# Substitutions in an antibody Fv modelled against a Lactobacillus SLAP domain-containing protein

Target, a SLAP domain-containing protein from Lactobacillus: MLDNAKVYRIKGGRFYRIGKNRFVKVGNVEKFTIQINMHATIAGRKNRKVHVSNSNGKHINKYVIAGHNYRFDRKKVIKGEVYYRIANKDQWIKENKLIFK

Starting antibody Fv: VH: QVQLVQSGAEVKKPGASVKVSCKASGYTFTDYGMNWVRQAPGQGLEWIGWISASEGDKKYNEKFKGRVTMTRDTSISTAYMELSRLRSDDTAVYYCATVYNDYGIDGYYWGQGTLVTVSS VL: DIQMTQSPSSLSASVGDRVTITCKASQNISSFLAWFQQKPGKAPKALIYSASKLASGVPSRFSGSGSGTDFTLTISSLQPEDFATYYCQQDWDVPFTFGQGTKLEIK

The predicted pose of the binder on its target:
């Protein structure tokens, strides 16, 4: 499991760090869930509702609030899009809805 | 509608194990994780742990680390909690609970509870 | 672990009264707080999630407020069926701790 993964750009490719001097291409982890501990603010006009998704990237009938801060504990790629799981919940948010500090 | 139906009451001796089941219906099981909570007679609520229904990863209260195992079977929409090396102070009602979102309004749904009595 | 402290531990009130129960977290939990009602011999029932949002099927006389560390459950006009024990729970970080409970008795 990748922990607190950051994307590194190496020789024009995108990689996750998996150890000292050990990297894996982002495209090669599409089927892997990555363990993280990150905080982010929901993007958008303050107090706007933003849909959350299930673990397959399908919207469920639940919202988070733009401008609010949430903690995220897992990350994965679903059909080419990066999703983050709200910590200890089966609720996922697309990367493009997040502002990382 | 949403239901969480738990297995029946159990009487156990110290040192034994118990496995409580929680069958979910009325929602997509893999969309929401499952909590386990217990309540000793006359006492407050105590969180035991959480399991992701979709991912299968688990978070345990440190108090129970090494004695609790949570699993789920997505094919029958059922979560399980097993507590080993039982002691008399493990006597409690054990609940499963999940958050379910219904058209923008979260519901918190609890199983009916399973009494586990540990006595010599 | 995040400690959740409820006040008061118990209270008595009359039908029609406005009742307030508080919950304090030992650290900032944003709005990751839920309120539950439990009657003797029954499973808990959710009242409020995300600090202020009314759970499905809960009467509008129940409301929640607060963020950060200080949270309040309010019953605007107490009914006979509201006697119960009330618990807060944080779901910001594991273990998802509960407050010790507040027993509400109707006089």
């Amino acid at each position: 499991m990748l922990d607190n993964a950051k994307v590194y750009r190496i020789k024009g490719g995108r990689f996750y760090r998996i150890g000292k001097n050990r990297f894996v291409k982002v495209g090669n982890v599409e089927k892997f869930t990555i363990q993280i501990n990150m905080h982010a603010t929901i993007a958008g006009r303050k107090n706007r509702k933003v849909h959350v998704s299930n673990s397959n990237g399908k919207h469920i009938n639940k919202y988070v609030i733009a401008g609010h801060n949430y903690r995220f504990d897992r990350k994965k790629v679903i059909k080419g899009e990066v999703y983050y799981r709200i910590a200890n919940k089966d609720q996922w948010i697309k990367e493009n809805k997040l502002i990382f500090k | 509608q949403v239901q969480l139906v738990q297995s029946g009451a159990e009487v156990k001796k110290p040192g034994a194990s118990v496995k409580v089941s929680c069958k979910a219906s009325g929602y997509t099981f893999t969309d929401y994780g499952m909590n386990w909570v217990r309540q000793a007679p006359g006492q407050g609520l105590e969180w035991i742990g959480w399991i992701s229904a979709s991912e299968g990863d688990k978070k345990y209260n440190e108090k129970f680390k090494g004695r609790v195992t949570m699993t789920r079977d997505t094919s029958i929409s059922t979560a399980y909690m097993e507590l080993s090396r039982l002691r008399s102070d493990d006597t409690a009602v054990y609940y499963c609970a999940t958050v379910y979102n219904d058209y923008g309004i979260d519901g918190y749904y609890w199983g009916q509870g399973t009494l586990v009595t540990v006595s010599s | 672990d995040i400690q959740m402290t409820q006040s008061p531990s118990s209270l008595s009130a009359s039908v029609g009264d406005r009742v307030t129960i508080t919950c304090k977290a030992s650290q900032n939990i944003s709005s990751f707080l839920a309120w539950f009602q439990q009657k003797p011999g029954k499973a808990p029932k959710a009242l409020i999630y995300s600090a202020s949002k009314l759970a499905s099927g809960v009467p509008s006389r129940f409301s929640g407020s607060g963020s950060g560390t200080d949270f309040t459950l309010t019953i605007s006009s107490l009914q006979p069926e509201d006697f119960a024990t009330y618990y807060c729970q944080q779901d910001w970080d594991v273990p998802f701790t509960f407050g010790q409970g507040t027993k509400l008795e109707i006089k």

Binder residues are labelled HC (heavy chain) or LC (light chain), unlabelled residues belong to the target, and numbering is sequential along each chain. All structures and binding changes were computed, not measured in the laboratory.

The site spanned strands and loops rich in lysine and arginine. Initially, CDR-H2 surrounded target D90 and formed salt bridges with R74, K76 and R85. CDR-H3 met N61 and K62, while the light chain lay against H39, Y70, R71, N88 and K89. Each variant was made from, and compared with, the best design so far, called the working design.

## CDR-H3 and the charged contacts

HC N101S, in CDR-H3, raised predicted affinity and entered the working design. Asparagine had hydrogen-bonded to the backbone of target N61 and K62, whereas serine only rested against K62. These contacts did not explain the gain.

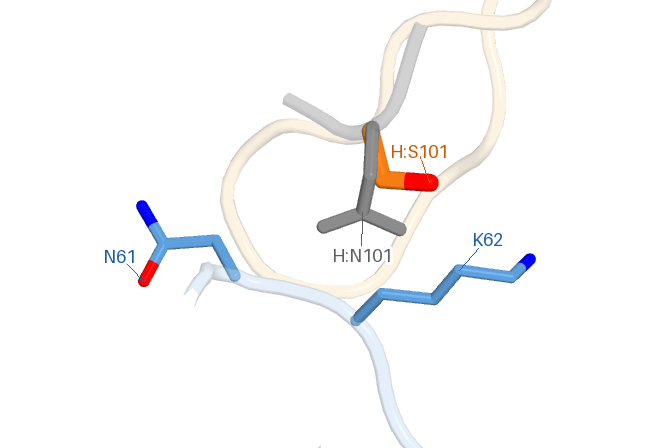
HC N101S beside target N61 and K62, with the old side chain gray, the new one orange and target residues blue. Each close-up shows one of several predicted models, with close polar atoms joined by dashes; only those that persist from model to model count as bonds in the text.

HC Y103H was expected to make binding neither stronger nor weaker, and was not kept. Tyrosine had grazed target N61 and Y63, and histidine grazed only N61, suggesting that neither ring contributed much in this pose.

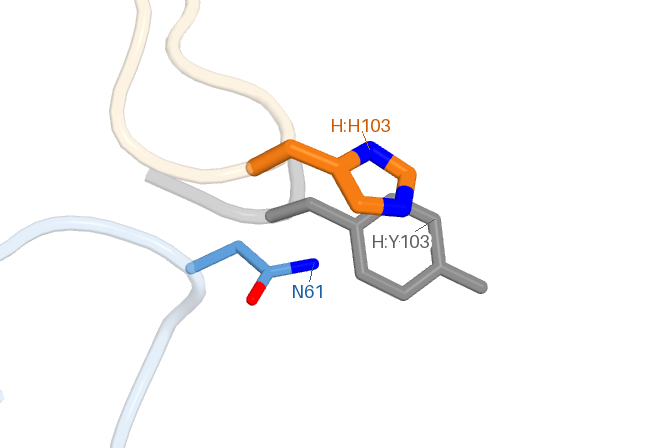
HC Y103H beside target N61.

HC E55N with LC D91E likely made the Fv a far looser binder. In CDR-H2, HC E55 had paired with target R74 and K76 and lain against W92; in CDR-L3, LC D91 had paired with K89. The variant could not be placed reliably on the target. Removing one charge or lengthening the other side chain could each have disrupted salt bridges.

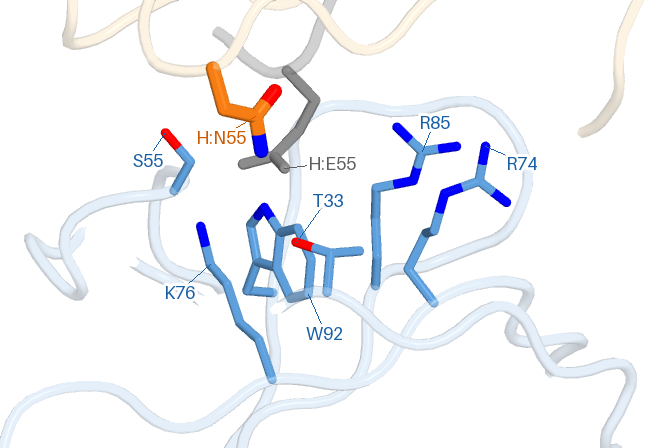
HC E55N among target residues including R74, K76 and W92.

HC G104Q produced weaker predicted binding. The CDR-H3 glycine had shared a backbone-to-backbone hydrogen bond with target N61, which glutamine only brushed. Glycine allows unusual backbone conformations, and the bond may have required one.

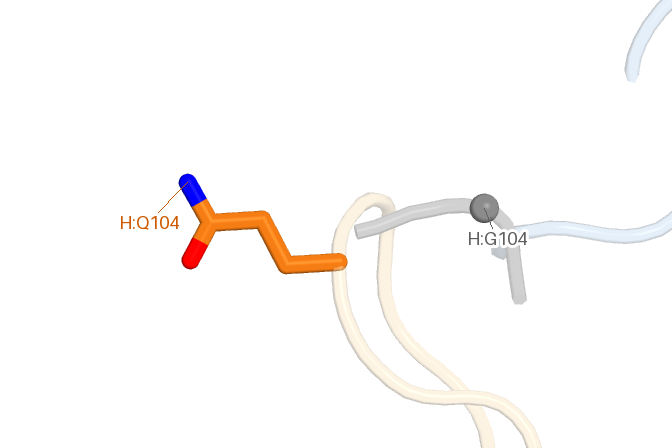
HC G104Q, with the old binder laid onto the new pose.

Under HC D106Y and LC W92T, modelled affinity went down sharply. Tyrosine still lay against target K62 but could not form the aspartate's salt bridge, while the CDR-L3 residue exchanged a marginal contact with N69 for one with K89. The pose shifted, and HC A53 lost its backbone hydrogen bond to D90. Neither substitution's share was isolated.

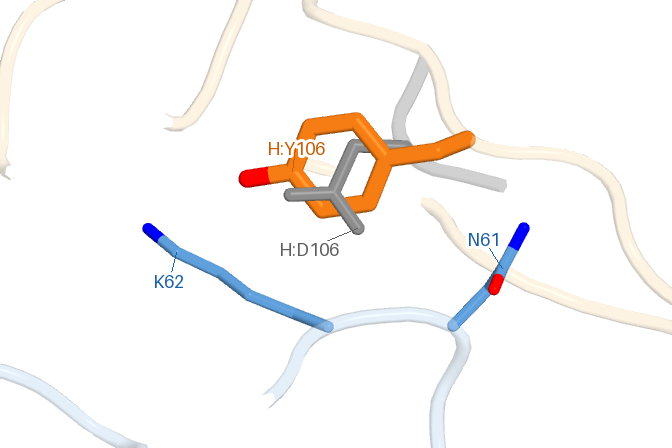
HC D106Y near target N61 and K62, with the old binder overlaid on the new pose.

## CDR-L3, CDR-H1 and CDR-H2

With LC F96I, in CDR-L3, predicted affinity rose, and the substitution was carried forward. Phenylalanine had pressed against target N88, whereas the smaller isoleucine only skimmed R71. Across the interface, HC D31 moved from N54 to I60, and HC Y32 left I60 to hydrogen-bond with Q91. The benefit may have come from this resettling of CDR-H1.

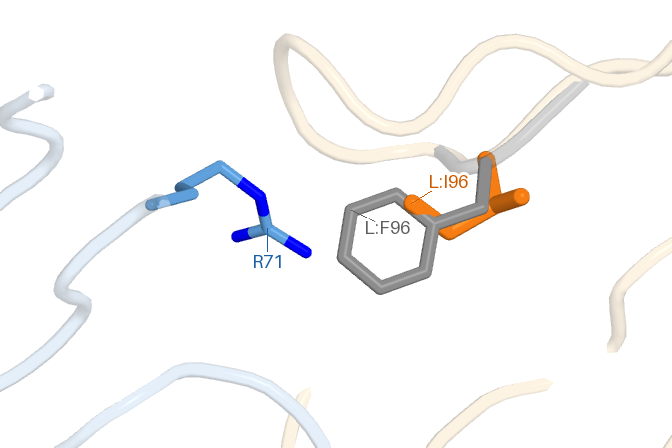
LC F96I near target R71, with the old binder overlaid on the new pose.

There was reason to expect that HC N35I with LC D93Y made binding much weaker. HC N35 in CDR-H1 had hydrogen-bonded to target N88, and LC D93 in CDR-L3 to N37. Isoleucine, whose side chain cannot hydrogen-bond, made no lasting contact, and tyrosine scarcely reached R71. Either lost polar contact could have mattered.

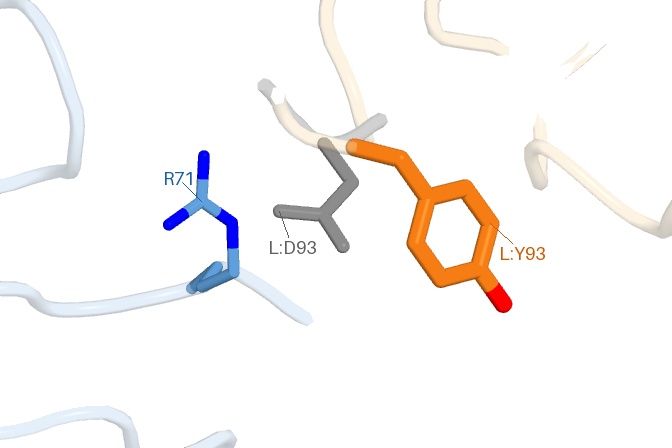
LC D93Y near target R71, with the old binder overlaid on the new pose.

HC T30D likely made the binder neither tighter nor looser, and was set aside. Both residues only grazed target D90, so this CDR-H1 position was probably too peripheral for the added charge to matter.

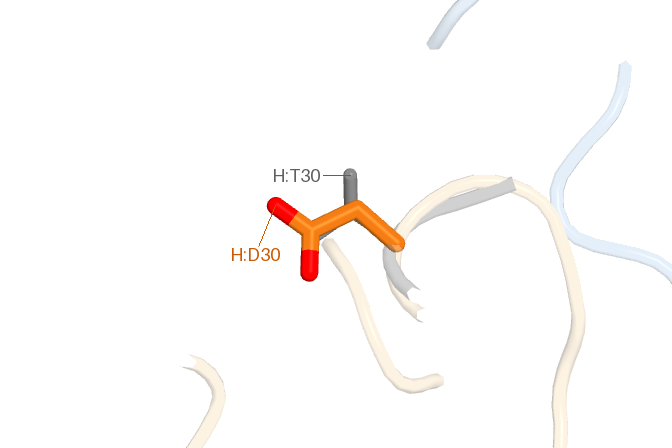
A close-up of HC T30D.

HC W50Q with HC S52G, both in CDR-H2, left predicted binding essentially unaltered and was not adopted. Tryptophan's packing against target R85 and N88 gave way to a glutamine hydrogen bond with N88, while glycine gave up serine's bond to D90. New backbone hydrogen bonds, from HC G33 to N88 and HC A53 to R85, may have offset these losses and others at Q91.

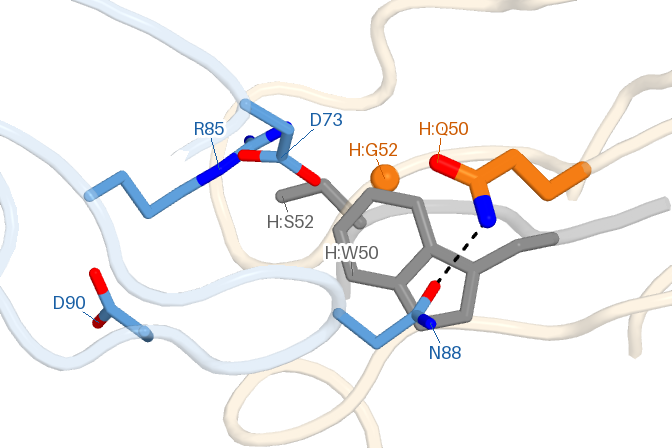
HC W50Q and HC S52G with target D73, R85, N88 and D90.

## CDR-H3, CDR-L2 and the arginine patch

Under HC S101N and LC K53R, predicted affinity went up, and both joined the working design. Serine had by then been hydrogen-bonding to target K89. The restored asparagine lay against K62 and K89 and bonded to Q91, to the Y63 backbone and, through its own backbone, to K62. In CDR-L2, arginine kept lysine's packing against H68 and added a hydrogen bond. Both positions gained contacts, so neither could be credited alone.

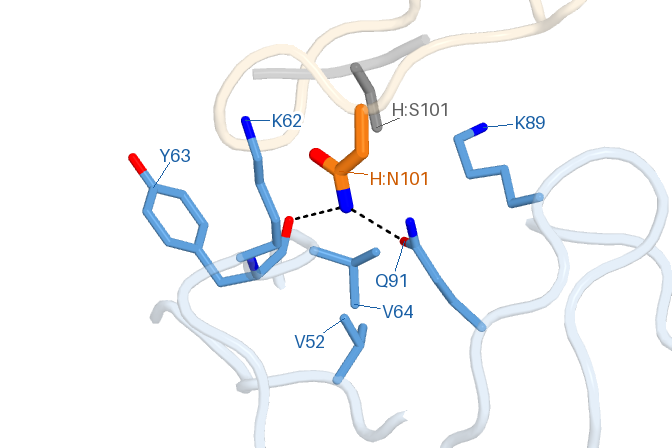
HC S101N among target residues including K62, Y63, K89 and Q91.

When CDR-H2 was modified through HC D57Q, computed affinity fell. Aspartate had formed salt bridges with target R74 and R85. Glutamine hydrogen-bonded to both, but a neutral amide apparently could not replace a carboxylate beside these arginines.

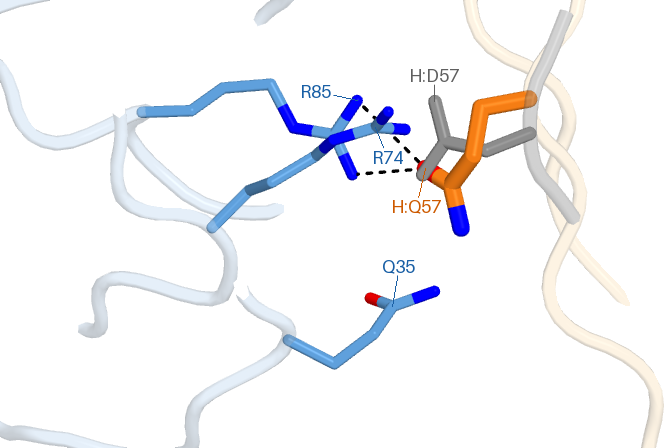
HC D57Q with target Q35, R74 and R85.

HC G104W was expected to weaken binding. The glycine backbone was now bonded to that of target Y63, and tryptophan lost this link without finding a stable contact of its own. HC Y32 also lost its packing against Q91.

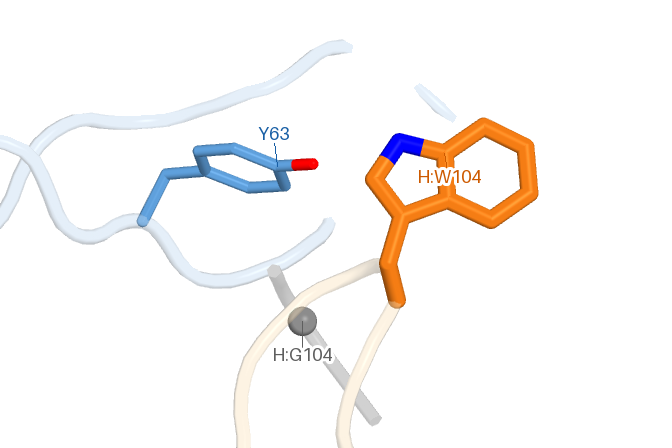
HC G104W near target Y63, with the old binder overlaid on the new pose.

HC G104K likely made the Fv a looser binder. Lysine only brushed target Y63, the backbone bond disappeared, and hydrogen bonds from HC Y32 to Q91 and HC N101 to K62 went with it. Polar, aromatic and charged replacements had all lost the backbone link, suggesting that the loop needed glycine's small size or flexibility.

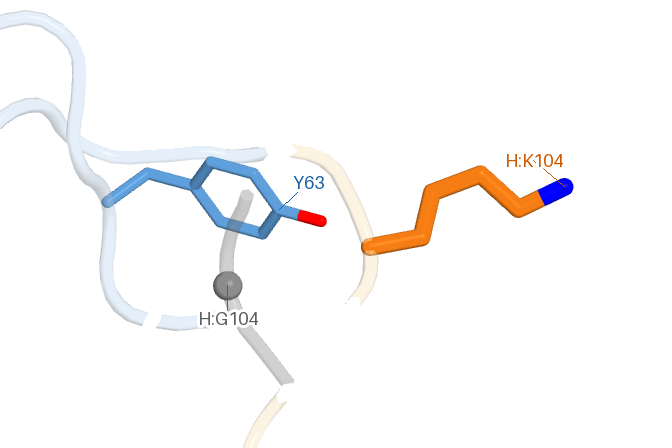
HC G104K near target Y63, with the old binder overlaid on the new pose.

HC D57E produced weaker modelled binding. Glutamate retained the salt bridges to target R74 and R85 and added a hydrogen bond to Q35, but HC D31 lost its bond to Q91 and HC E55 its packing against W92. HC D57Q had lost that packing too, so the extra length shared by both replacements may have mattered, beyond charge.

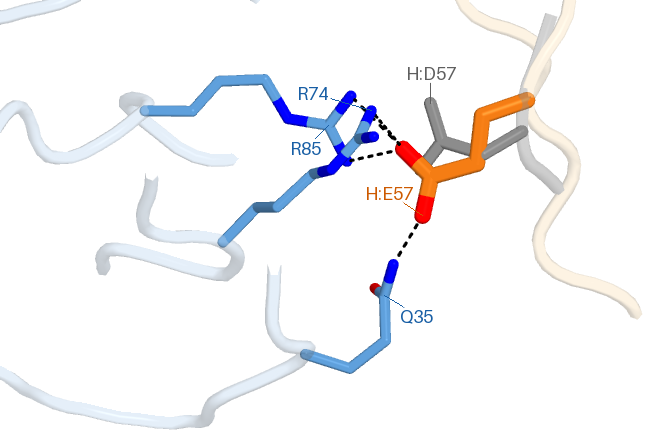
HC D57E with target Q35, R74 and R85.

Under LC R53D, predicted affinity went down. Arginine had lain along target H68 and hydrogen-bonded to it, whereas aspartate hardly touched it. The shorter, oppositely charged side chain probably lacked the reach of arginine or lysine.

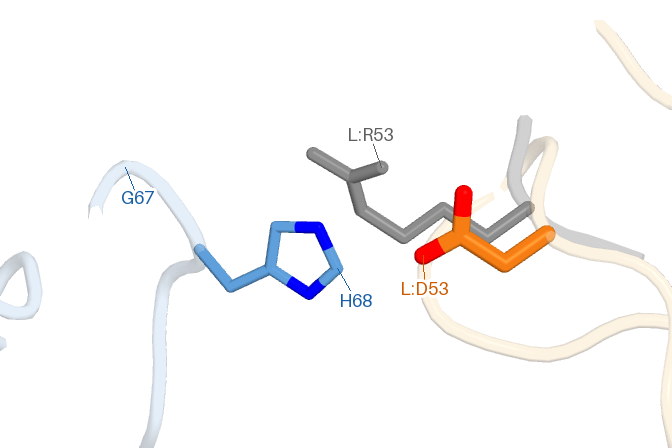
LC R53D with target G67 and H68.

## The heavy chain around target N88, K89 and D90

With HC G33L, in CDR-H1, computed affinity fell steeply. Glycine had only skimmed target N88, K89 and D90, and leucine pressed against them. However, HC W50 lost its packing against N88, and HC D31 its contacts with I60 and Q91. The added bulk seemed to displace neighbouring residues from a close fit.

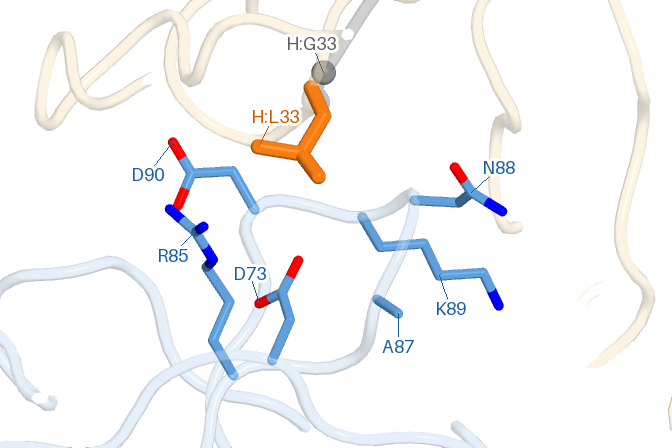
HC G33L among target residues including N88, K89 and D90.

There was reason to expect weaker binding from HC D106W. The CDR-H3 aspartate had been paired with target K89; tryptophan lay against K89 and Y70, and HC Y100 lost its hydrogen bond to K62. Aromatic packing apparently did not compensate for a salt bridge, consistent with the earlier variant containing HC D106Y.

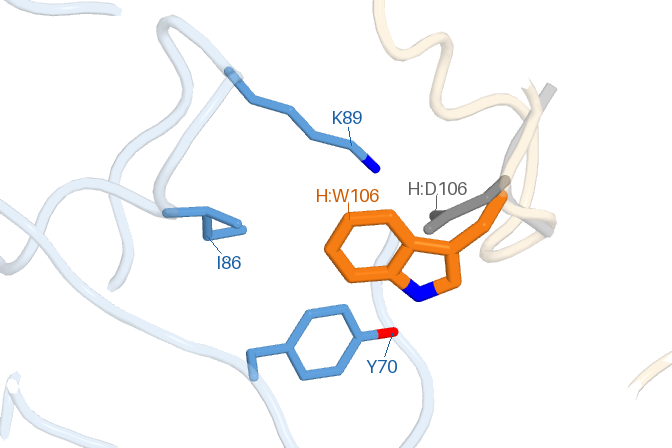
HC D106W with target Y70, I86 and K89.

HC A53K with HC D57E likely made the Fv a far looser binder. The HC A53 backbone had bonded to target D90, and HC D57 had paired with R74 and R85, but no reliable pose emerged for the variant. Because HC D57E alone had cost less, lysine probably added to the loss, perhaps by bringing bulk and positive charge near a basic surface.

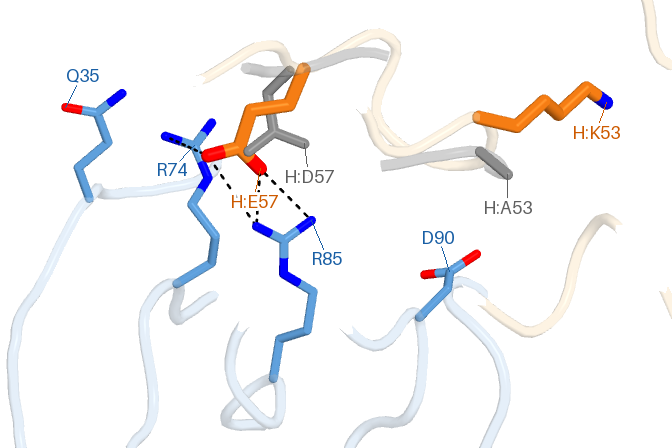
HC A53K and HC D57E with target Q35, R74, R85 and D90.

## The whole interface

The best design overall was: VH: QVQLVQSGAEVKKPGASVKVSCKASGYTFTDYGMNWVRQAPGQGLEWIGWISASEGDKKYNEKFKGRVTMTRDTSISTAYMELSRLRSDDTAVYYCATVYNDYGIDGYYWGQGTLVTVSS VL: DIQMTQSPSSLSASVGDRVTITCKASQNISSFLAWFQQKPGKAPKALIYSASRLASGVPSRFSGSGSGTDFTLTISSLQPEDFATYYCQQDWDVPITFGQGTKLEIK

It differed from the start only by LC K53R and LC F96I, since HC position 101 had returned to asparagine. It was predicted to bind far better than the starting Fv, and its interface was modelled with confidence.

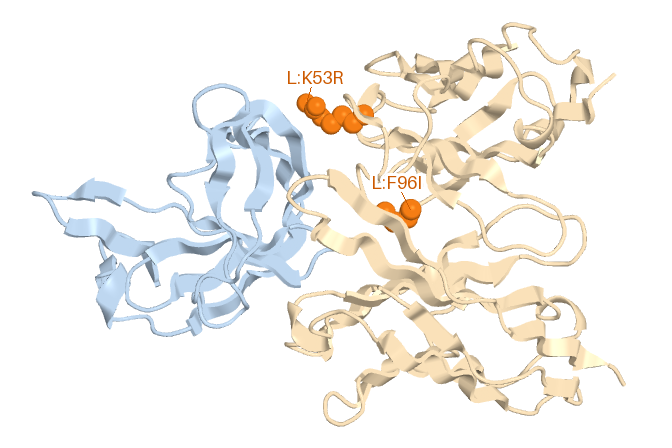
The final complex, with the target pale blue, the binder pale orange and side chains that differ from the start as orange spheres.

The predictions favored acidic side chains opposite the target's basic residues: HC E55 at R74 and K76, the short HC D57 at R74 and R85, and HC D106 at K89. Around them, HC residues 52 to 54 hydrogen-bonded to D90, CDR-H1 to Q91, and CDR-L3 to N37, H39 and R71, while LC F32 supplied aromatic packing around Y70. The predictions also favored glycine at HC 33 and HC 104, a long hydrogen-bond donor at LC 53 facing H68, and isoleucine over phenylalanine at LC 96. Small polar residues suited HC 101, with the choice possibly depending on its surroundings. HC 30, HC 103 and the HC 50 and 52 pair tolerated the changes tried.

The predictions disfavored adding bulk at either glycine, neutralizing or lengthening the salt-bridging acids, placing aspartate at LC 53 or, probably, lysine at HC 53, and replacing HC N35 and LC D93 together with more hydrophobic residues. Extra contact at one position often failed to raise modelled affinity when it came at the cost of established contacts elsewhere.